Researcher: The target is the chloroplastic thylakoid lumenal 15.0 kDa protein 2 from Liliopsida.

Target sequence: MGFSKVGTFSGLGSADAKVGVNKPELLPKEFSPVLDVAGFLSSGQVEPNTMENRLIQQIVDLEKDTGYKLRILAQNFPDTPGLAIKDFWVPDDRTIVFVADPTFGNIIHFNVGSTVDLDVPRNFWSRVAGKYGNMFYWKEKGEDASIEGAVVAISKCLRDPTNPNNCSEIN

Starting minibinder: MKLPFGFSERVFEETAQGSVDRLEDVLENGGSDEDLEEVLEMGRSYYDFDSLEEIREALMELYRKRKRR

The two are predicted to dock like this:
């Protein structure tokens, strides 16, 4: 049975109705730039020195220093806030949304605002996802290592994107 | 209410390749309707689209571009 079932897919354009997976109850009451729904960022670690807290501090410092707004969601489909994340973070032209989800193999997924797209060299996002998000990497080093490696590379790039060494050196 | 994210074809093409890889596998290797739905639903957290139908159309366009080679 190789027939496409596109006709059984119920596409919705309504702002009032959500079909499929959308679990807003996974969102915390308080704002955070890091949402570890999957538990990738706290395994085997003790407060306050969790990976999550370190990443929050890096994101806050990056935003203070540069104005770029990094936002990280670690999820494992079907456990996802879905569309509700957009109302929670309200992304703008300087926002980077980074979703970590291993479901399709590569754990790293991005969407970025228009100012970020203009400022960052072409192919940067695909190179980050290729280096740190591939299945060999996160299976060997852990999901947390994939996320941290990507954040370090992004932060280096965003702190001076006109410097060719800051966005092109992904190791 | 106006969305603050701009959709850019360049950014979408760069960042959606993993979804297109999975879509290709589903379409060419006998994946189920549930597998297809999963590909589309994954995009709800990060693609700047209003509906699953828009996600499907965008991913299918990238898939067709890939196959034209």
């Amino acid at each position: 049975m190789g027939f496409s079932k596109v006709g059984t897919f119920s596409g919705l354009g309504s702002a009032d109705a959500k079909v499929g997976v959308n679990k807003p109850e996974l969102l915390p009451k308080e704002f955070s730039p890091v949402l570890d729904v999957a538990g990738f960022l706290s395994s085997g670690q003790v407060e306050p020195n969790t990976m999550e807290n370190r990443l929050i501090q890096q994101i806050v410092d990056l935003e203070k220093d540069t104005g770029y707004k990094l936002r990280i969601l670690a999820q494992n489909f079907p456990d996802t806030p879905g569309l509700a994340i957009k109302d929670f973070w309200v992304p703008d032209d300087r926002t980077i949304v980074f979703v970590a989800d291993p479901t399709f193999g590569n754990i790293i997924h991005f969407n970025v605002g228009s100012t970020v797209d203009l400022d960052v060299p072409r192919n940067f996002w695909s190179r980050v996802a290729g280096k740190y998000g591939n299945m060999f990497y996160w299976k060997e080093k852990g999901e947390d290592a994939s996320i941290e490696g990507a954040v370090v590379a992004i932060s280096k790039c965003l702190r001076d994107p006109t410097n060719p060494n800051n966005c092109s050196e992904i190791n | 209410m106006k969305l603050p994210f701009g959709f850019s074809e360049r950014v979408f093409e760069e960042t959606a390749q993993g979804s297109v890889d999975r879509l290709e596998d589903v379409l060419e290797n006998g994946g189920s309707d549930e597998d297809l739905e999963e590909v589309l639903e994954m995009g709800r957290s990060y693609y700047d689209f209003d509906s699953l139908e828009e996600i499907r159309e965008a991913l299918m366009e990238l898939y067709r571009k890939r196959k034209r080679r």

All structures and binding outcomes here are computed predictions, not measurements.

The first round makes the replacement I55A in the binder's third helix. What happens?

Modeller: The design becomes a better predicted binder, and I55A is carried forward. Neither side chain has a steady target contact, so the benefit is presumably indirect. The pose shifts: binder F7 settles against target P91 and V112, and binder S8 forms a backbone hydrogen bond with V112, while binder E38 leaves target F77.

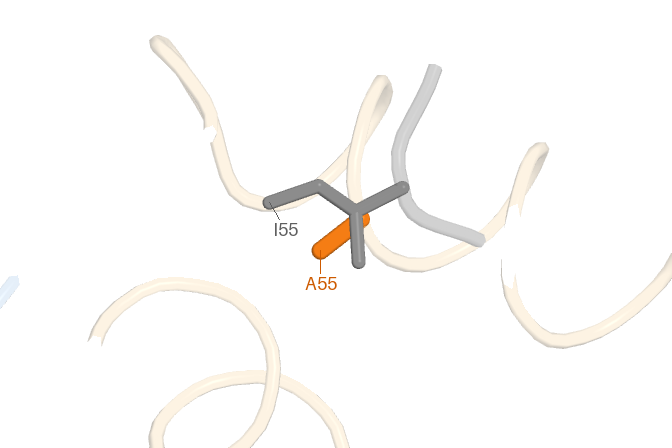
Binder I55A, with the old side chain gray and the new one orange; target residues, blue in close-ups, are too distant to appear here. Here and below, any dashes link polar atoms that lie close in one sampled model; some don't hold up in repeat predictions, and the text doesn't count them.

Researcher: What about E14N, in the first helix?

Modeller: That gives a poorer predicted binder, so E14 stays. The glutamate hydrogen-bonds to the target backbone from N123 through S126, whereas asparagine bonds only to the backbone of target R122. A longer, negatively charged side chain probably suits the start of this target helix, where backbone NH groups are exposed.

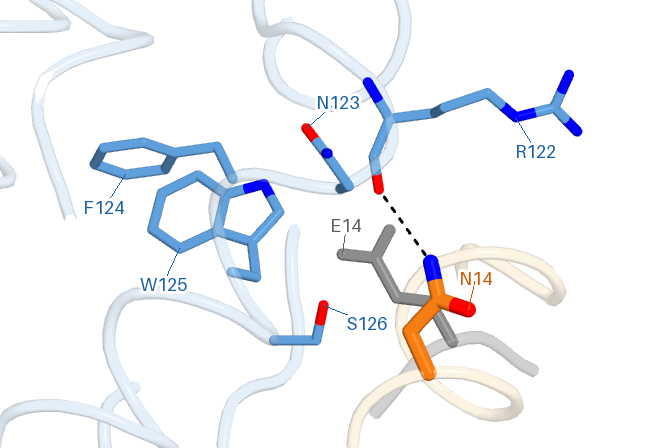
Binder E14N beside target R122, N123, F124, W125 and S126.

Researcher: And V11H, a turn earlier on that helix?

Modeller: It is a far poorer predicted binder and is dropped. Valine nestles against target V112, D117 and W125, but with histidine the binder cannot be placed reliably. The larger, more polar ring likely fits this partly hydrophobic spot badly.

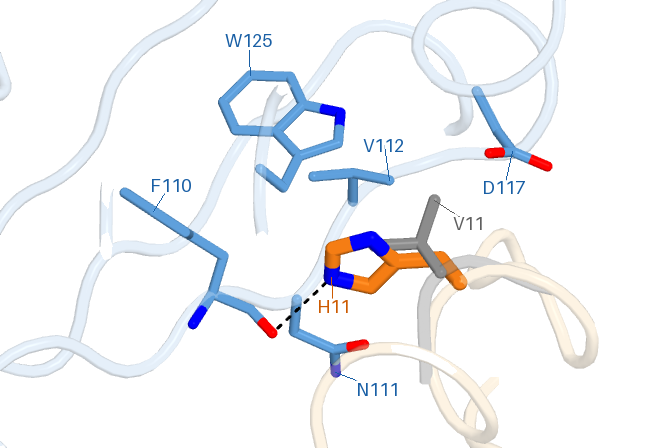
Binder V11H with target F110, N111, V112, D117 and W125.

Researcher: How does T15N, also in the first helix, fare?

Modeller: This one is a better predicted binder, and it joins I55A. Threonine rests against target F110 and W125, while asparagine keeps only W125. Binder E14 also loses its hydrogen bond to the W125 backbone, so the contacts don't explain the gain.

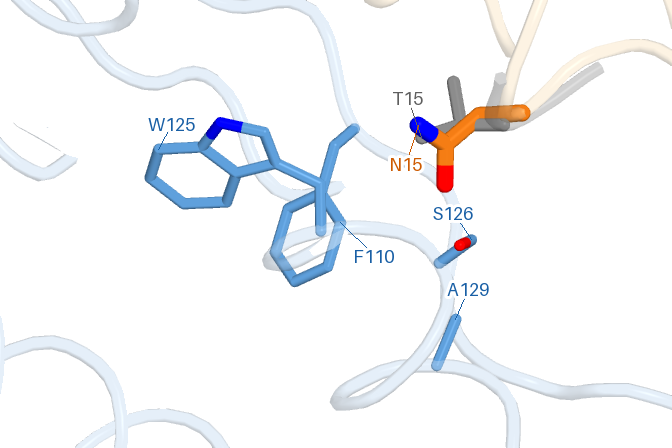
Binder T15N near target F110, W125, S126 and A129.

Researcher: What does G6Y do in the loop before that helix?

Modeller: It makes a poorer predicted binder, and glycine remains. Tyrosine keeps the backbone pairing with target S114 and reaches target P91, D92 and D93, but gives up another hydrogen bond to S114. Farther away, binder R44 and L52 lose bonds to the target backbone at V19 and K18. Those losses may outweigh the added packing.

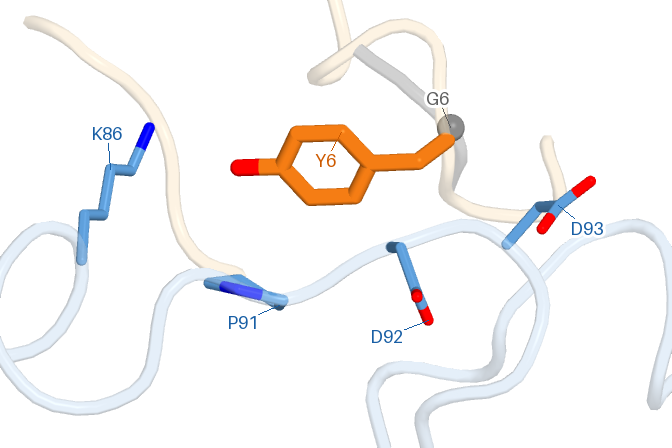
Binder G6Y with target K86, P91, D92 and D93.

Researcher: Next is E28D, late in the first helix.

Modeller: Predicted binding is essentially unchanged, and the best design so far keeps E28. Glutamate only grazes target M1, and aspartate has no lasting contact. Shortening a peripheral side chain while keeping its charge seems to matter little.

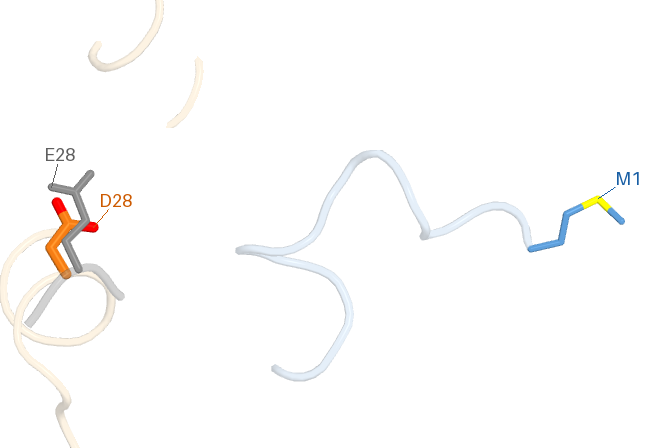
Binder E28D near target M1.

Researcher: This round pairs M42Y in the second helix with D50T in the following loop. What results?

Modeller: The pair yields a poorer predicted binder, and neither is kept. Tyrosine lies against target F77, T103 and F104, as methionine does. Threonine loses the aspartate's salt bridge with target K86, only brushing that residue and L83, and the pose moves. Losing the charge pair is a plausible cost, but it can't be separated from the added bulk at binder position 42.

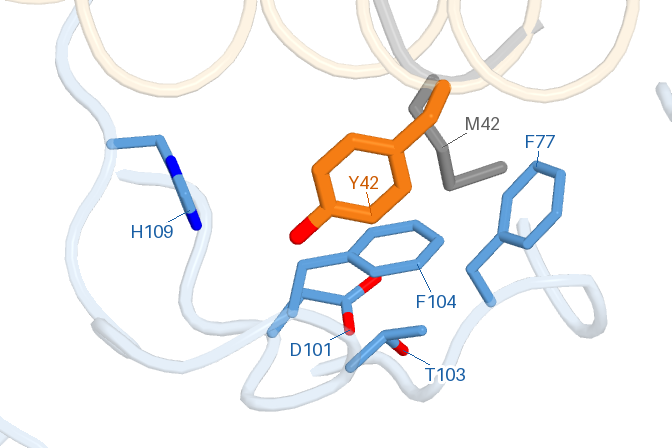
Binder M42Y with target F77, D101, T103, F104 and H109, the old binder overlaid on the new pose.

Researcher: What about V11I in the first helix together with E41D in the second?

Modeller: The result is a much poorer predicted binder, so both are discarded. Each keeps its partners: target V112, D117 and W125 for isoleucine, and target G20, V21 and F77 for aspartate. Yet the pose shifts, and binder G6 and S8 lose hydrogen bonds to target S114 and V112. Small size changes may upset the seating, though either replacement could be responsible.

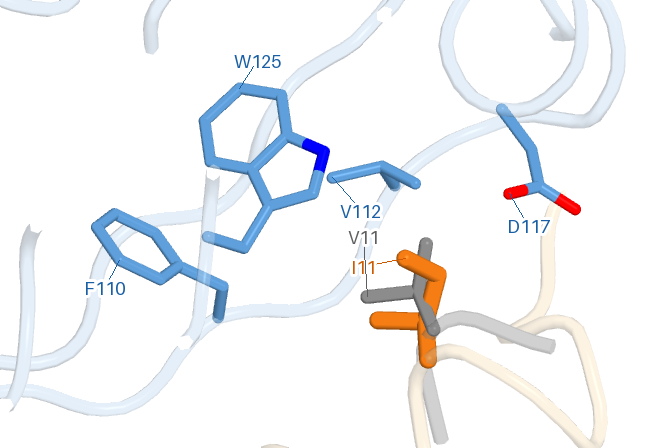
Binder V11I with target F110, V112, D117 and W125.

Researcher: And F7H, in the opening loop?

Modeller: A far poorer predicted binder comes out, and F7 stays. Phenylalanine covers target P91, V97, N111 and V112, while histidine retains only N111. The lost partners are all nonpolar, suggesting that this patch needs a hydrophobic ring.

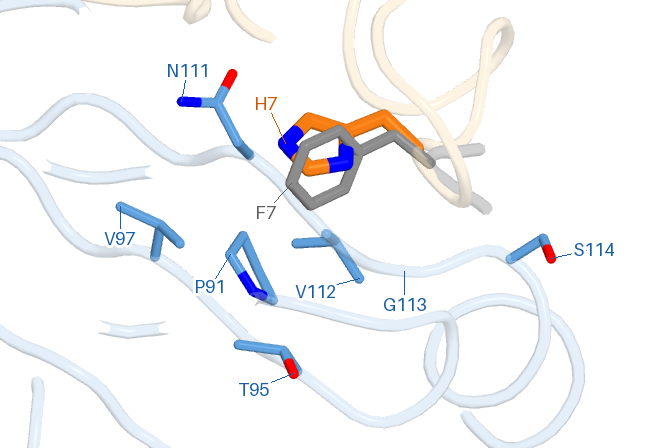
Binder F7H among target P91, T95, V97, N111 and V112.

Researcher: How do Y47R and D48E behave, where the second helix runs into a loop?

Modeller: Together they make a far poorer predicted binder and are set aside. Binder Y47 leans on target N111, and binder D48 touches target K86 and hydrogen-bonds to it through its own backbone. The variant has no dependable placement, so its contacts can't show which replacement does the damage.

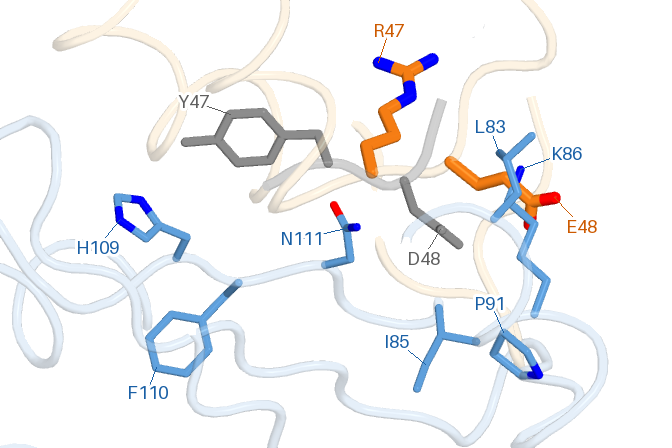
Binder D48E and Y47R overlaid on the earlier design's pose, near target I85, K86, H109 and N111.

Researcher: What follows from R44I with Y46P, both in the second helix?

Modeller: This variant is also a far poorer predicted binder, and it is not adopted. Binder R44 hydrogen-bonds to target N22 and the backbone of V19 and V21. Binder Y46 sits against target D101 and H109, with its backbone bonded to N111. No convincing complex emerges afterward. Isoleucine's side chain cannot make hydrogen bonds and proline tends to disrupt helices, so either could contribute.

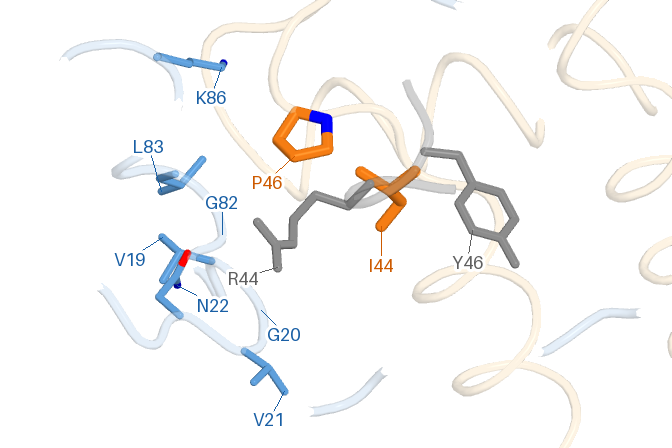
Binder Y46P and R44I overlaid on the earlier design's pose, with target V19, G20, V21, N22, L83 and K86.

Researcher: And E41V alone, in the same helix?

Modeller: Valine makes it a much poorer predicted binder, so glutamate stays. E41 lies along target G20 and F77 and hydrogen-bonds to the V21 backbone, whereas valine keeps just F77. Binder R44 and L52 also lose bonds to the target's K18 to V21 stretch. Glutamate's reach and polar tip probably help hold that loop.

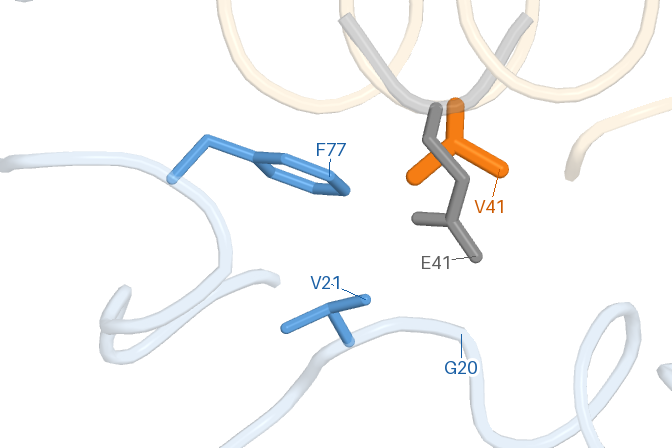
Binder E41V beside target G20, V21 and F77.

Researcher: Now Y46L in the second helix comes with K67L in the third. How does that compare?

Modeller: It is about as good a predicted binder as the best design so far, which stands. Binder L46 trades target D101 for the nonpolar V99, keeping H109 and the backbone bond to N111. Nearby, binder S45 and Y47 gain hydrogen bonds to target T80 and H109, but some packing is lost, and the changes may cancel. Binder position 67 has no steady contact either way.

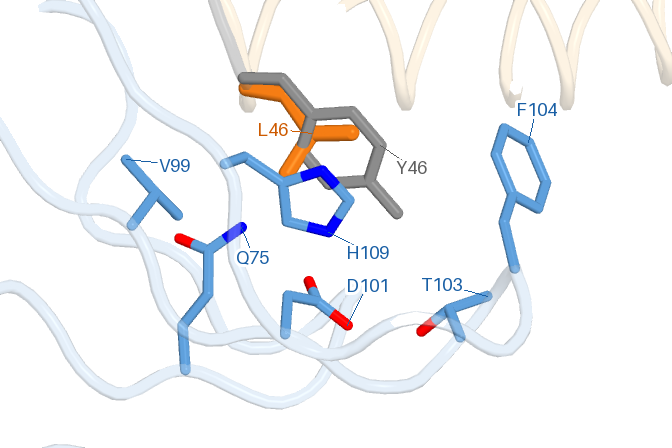
Binder Y46L with target Q75, V99, D101, F104 and H109.

Researcher: What if Y46L comes instead with L36Y, early in the second helix?

Modeller: That combination is a better predicted binder, and both replacements join I55A and T15N. Binder L36 touches target F9, while tyrosine reaches both F3 and F9. Binder L46 behaves as in the previous round, and binder N15 gains a hydrogen bond to the backbone of target F110. The comparison points toward the added aromatic packing, although L36Y is not tested alone.

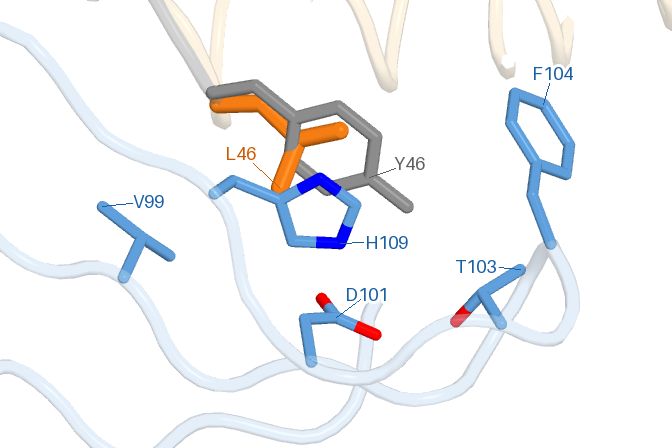
Binder Y46L with target V99, D101, T103, F104 and H109.

Researcher: How about R22E in the first helix plus L52A in the third?

Modeller: They produce a far poorer predicted binder, and neither carries forward. Binder position 22 still touches target F104 despite the reversed charge. Alanine loses the leucine's packing with target F9, K18 and G20, along with its backbone bond to K18. That looks the likelier cause, but the charge reversal may matter too.

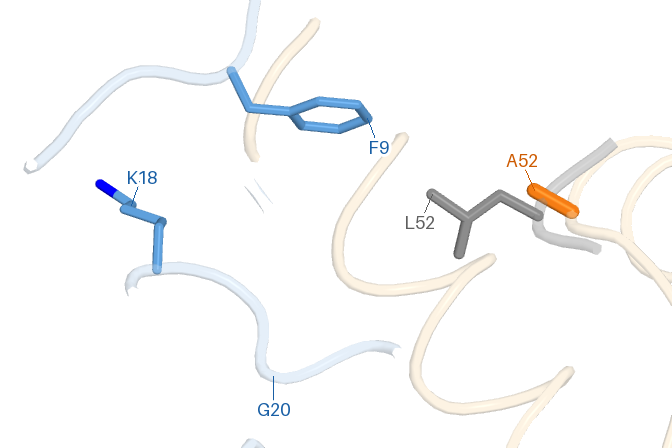
Binder L52A near target F9, K18 and G20.

Researcher: And E41L with Y47F, both in the second helix?

Modeller: The design becomes a much poorer predicted binder, so the pair is dropped. Leucine touches target V21 and F77 but lacks glutamate's hydrogen bond to the V21 backbone, and binder L52 lets go of target K18 and G20. Either ring at binder position 47 only skims the target. The resemblance to E41V suggests the missing glutamate matters, without clearing Y47F.

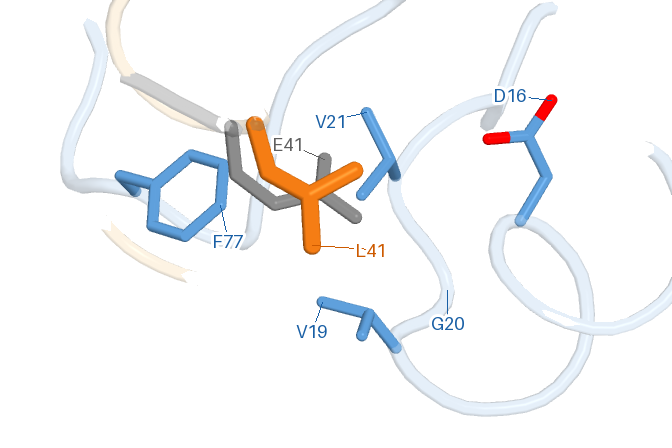
Binder E41L with target D16, V19, G20, V21 and F77.

Researcher: What does L52F do by itself in the third helix?

Modeller: It gives a far poorer predicted binder, and leucine stays. L52 fits against target F9, K18 and G20, but phenylalanine leaves the binder's placement uncertain. The ring may be too bulky where the two backbones meet. Together with the alanine variant, this hints at a narrow size preference.

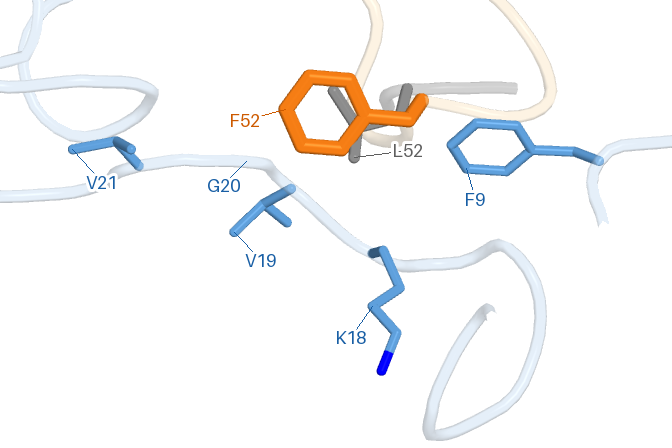
Binder L52F overlaid on the earlier design's pose, with target F9, K18, V19, G20 and V21.

Researcher: What about V39G, in the second helix?

Modeller: With glycine it is a much poorer predicted binder, so valine is retained. V39 only brushes target F104, yet without its side chain the pose shifts, and binder S45 and D48 lose hydrogen bonds to target T80 and K86. Direct contact explains little, but glycine may loosen a helix that carries much of the interface.

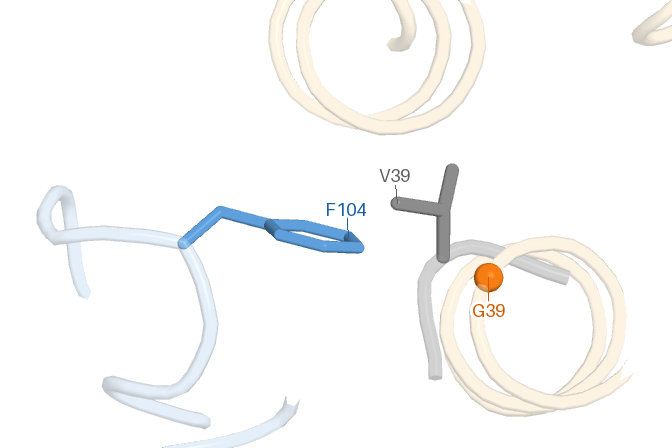
Binder V39G near target F104.

Researcher: And D48L, in the loop after that helix?

Modeller: That is a better predicted binder, and it is kept. Aspartate rests against target K86, whereas leucine reaches target I85 and V97 while preserving the backbone hydrogen bond to K86. A nonpolar side chain likely suits these hydrophobic neighbours. Elsewhere, binder V11 gains contact with target F110, while binder L40 and R56 leave target F9.

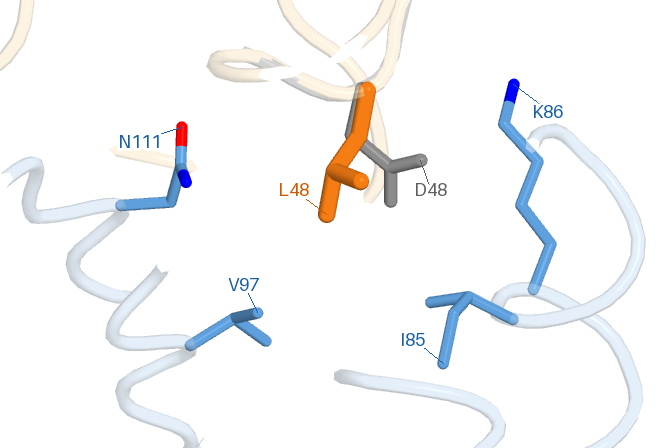
Binder D48L with target I85, K86, V97 and N111.

Researcher: Which design is best overall?

Modeller: The one carrying I55A, T15N, L36Y, Y46L and D48L. It is a far better predicted binder than the start, with a confidently modelled interface.

Its sequence: MKLPFGFSERVFEENAQGSVDRLEDVLENGGSDEDYEEVLEMGRSLYLFDSLEEAREALMELYRKRKRR

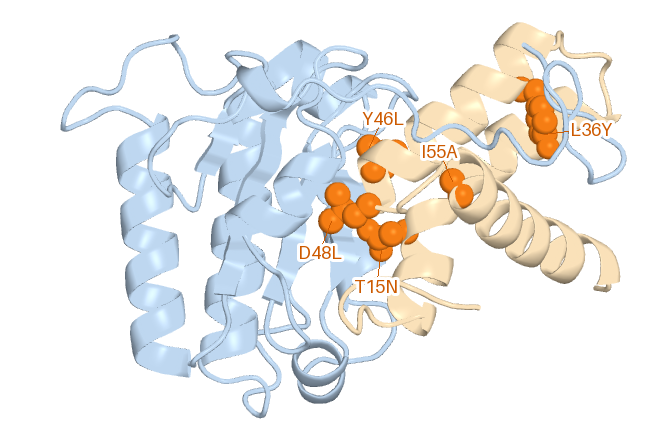
The whole final complex, with the target pale blue, the binder pale orange and side chains that differ from the start as orange spheres.

Researcher: What does this target want from a binder?

Modeller: The predictions favor well-fitted hydrophobic side chains beside backbone hydrogen bonds. Binder F7 supplies a ring for target P91, V97 and V112, and binder V11 a compact group for target F110, V112 and W125. Binder L48 covers target I85 and V97, while binder Y36 and L52 meet target F3. Leucine and tyrosine both appear acceptable at binder position 46.

They also favor long polar side chains that reach the target's backbone, notably binder E41 and R44 at target V19 to V21. Binder D50 retains its salt bridge with target K86. Within the binder, glutamate is preferred to asparagine at 14, although its early contacts don't persist in the final model, and A55 and N15 help for less evident reasons.

The predictions argue against histidine at binder positions 7 or 11, tyrosine at 6, glycine at 39, a nonpolar residue at 41 and phenylalanine at 52. Shortening 41 or 52 and placing proline at 46 also look risky, though that evidence comes only from paired replacements.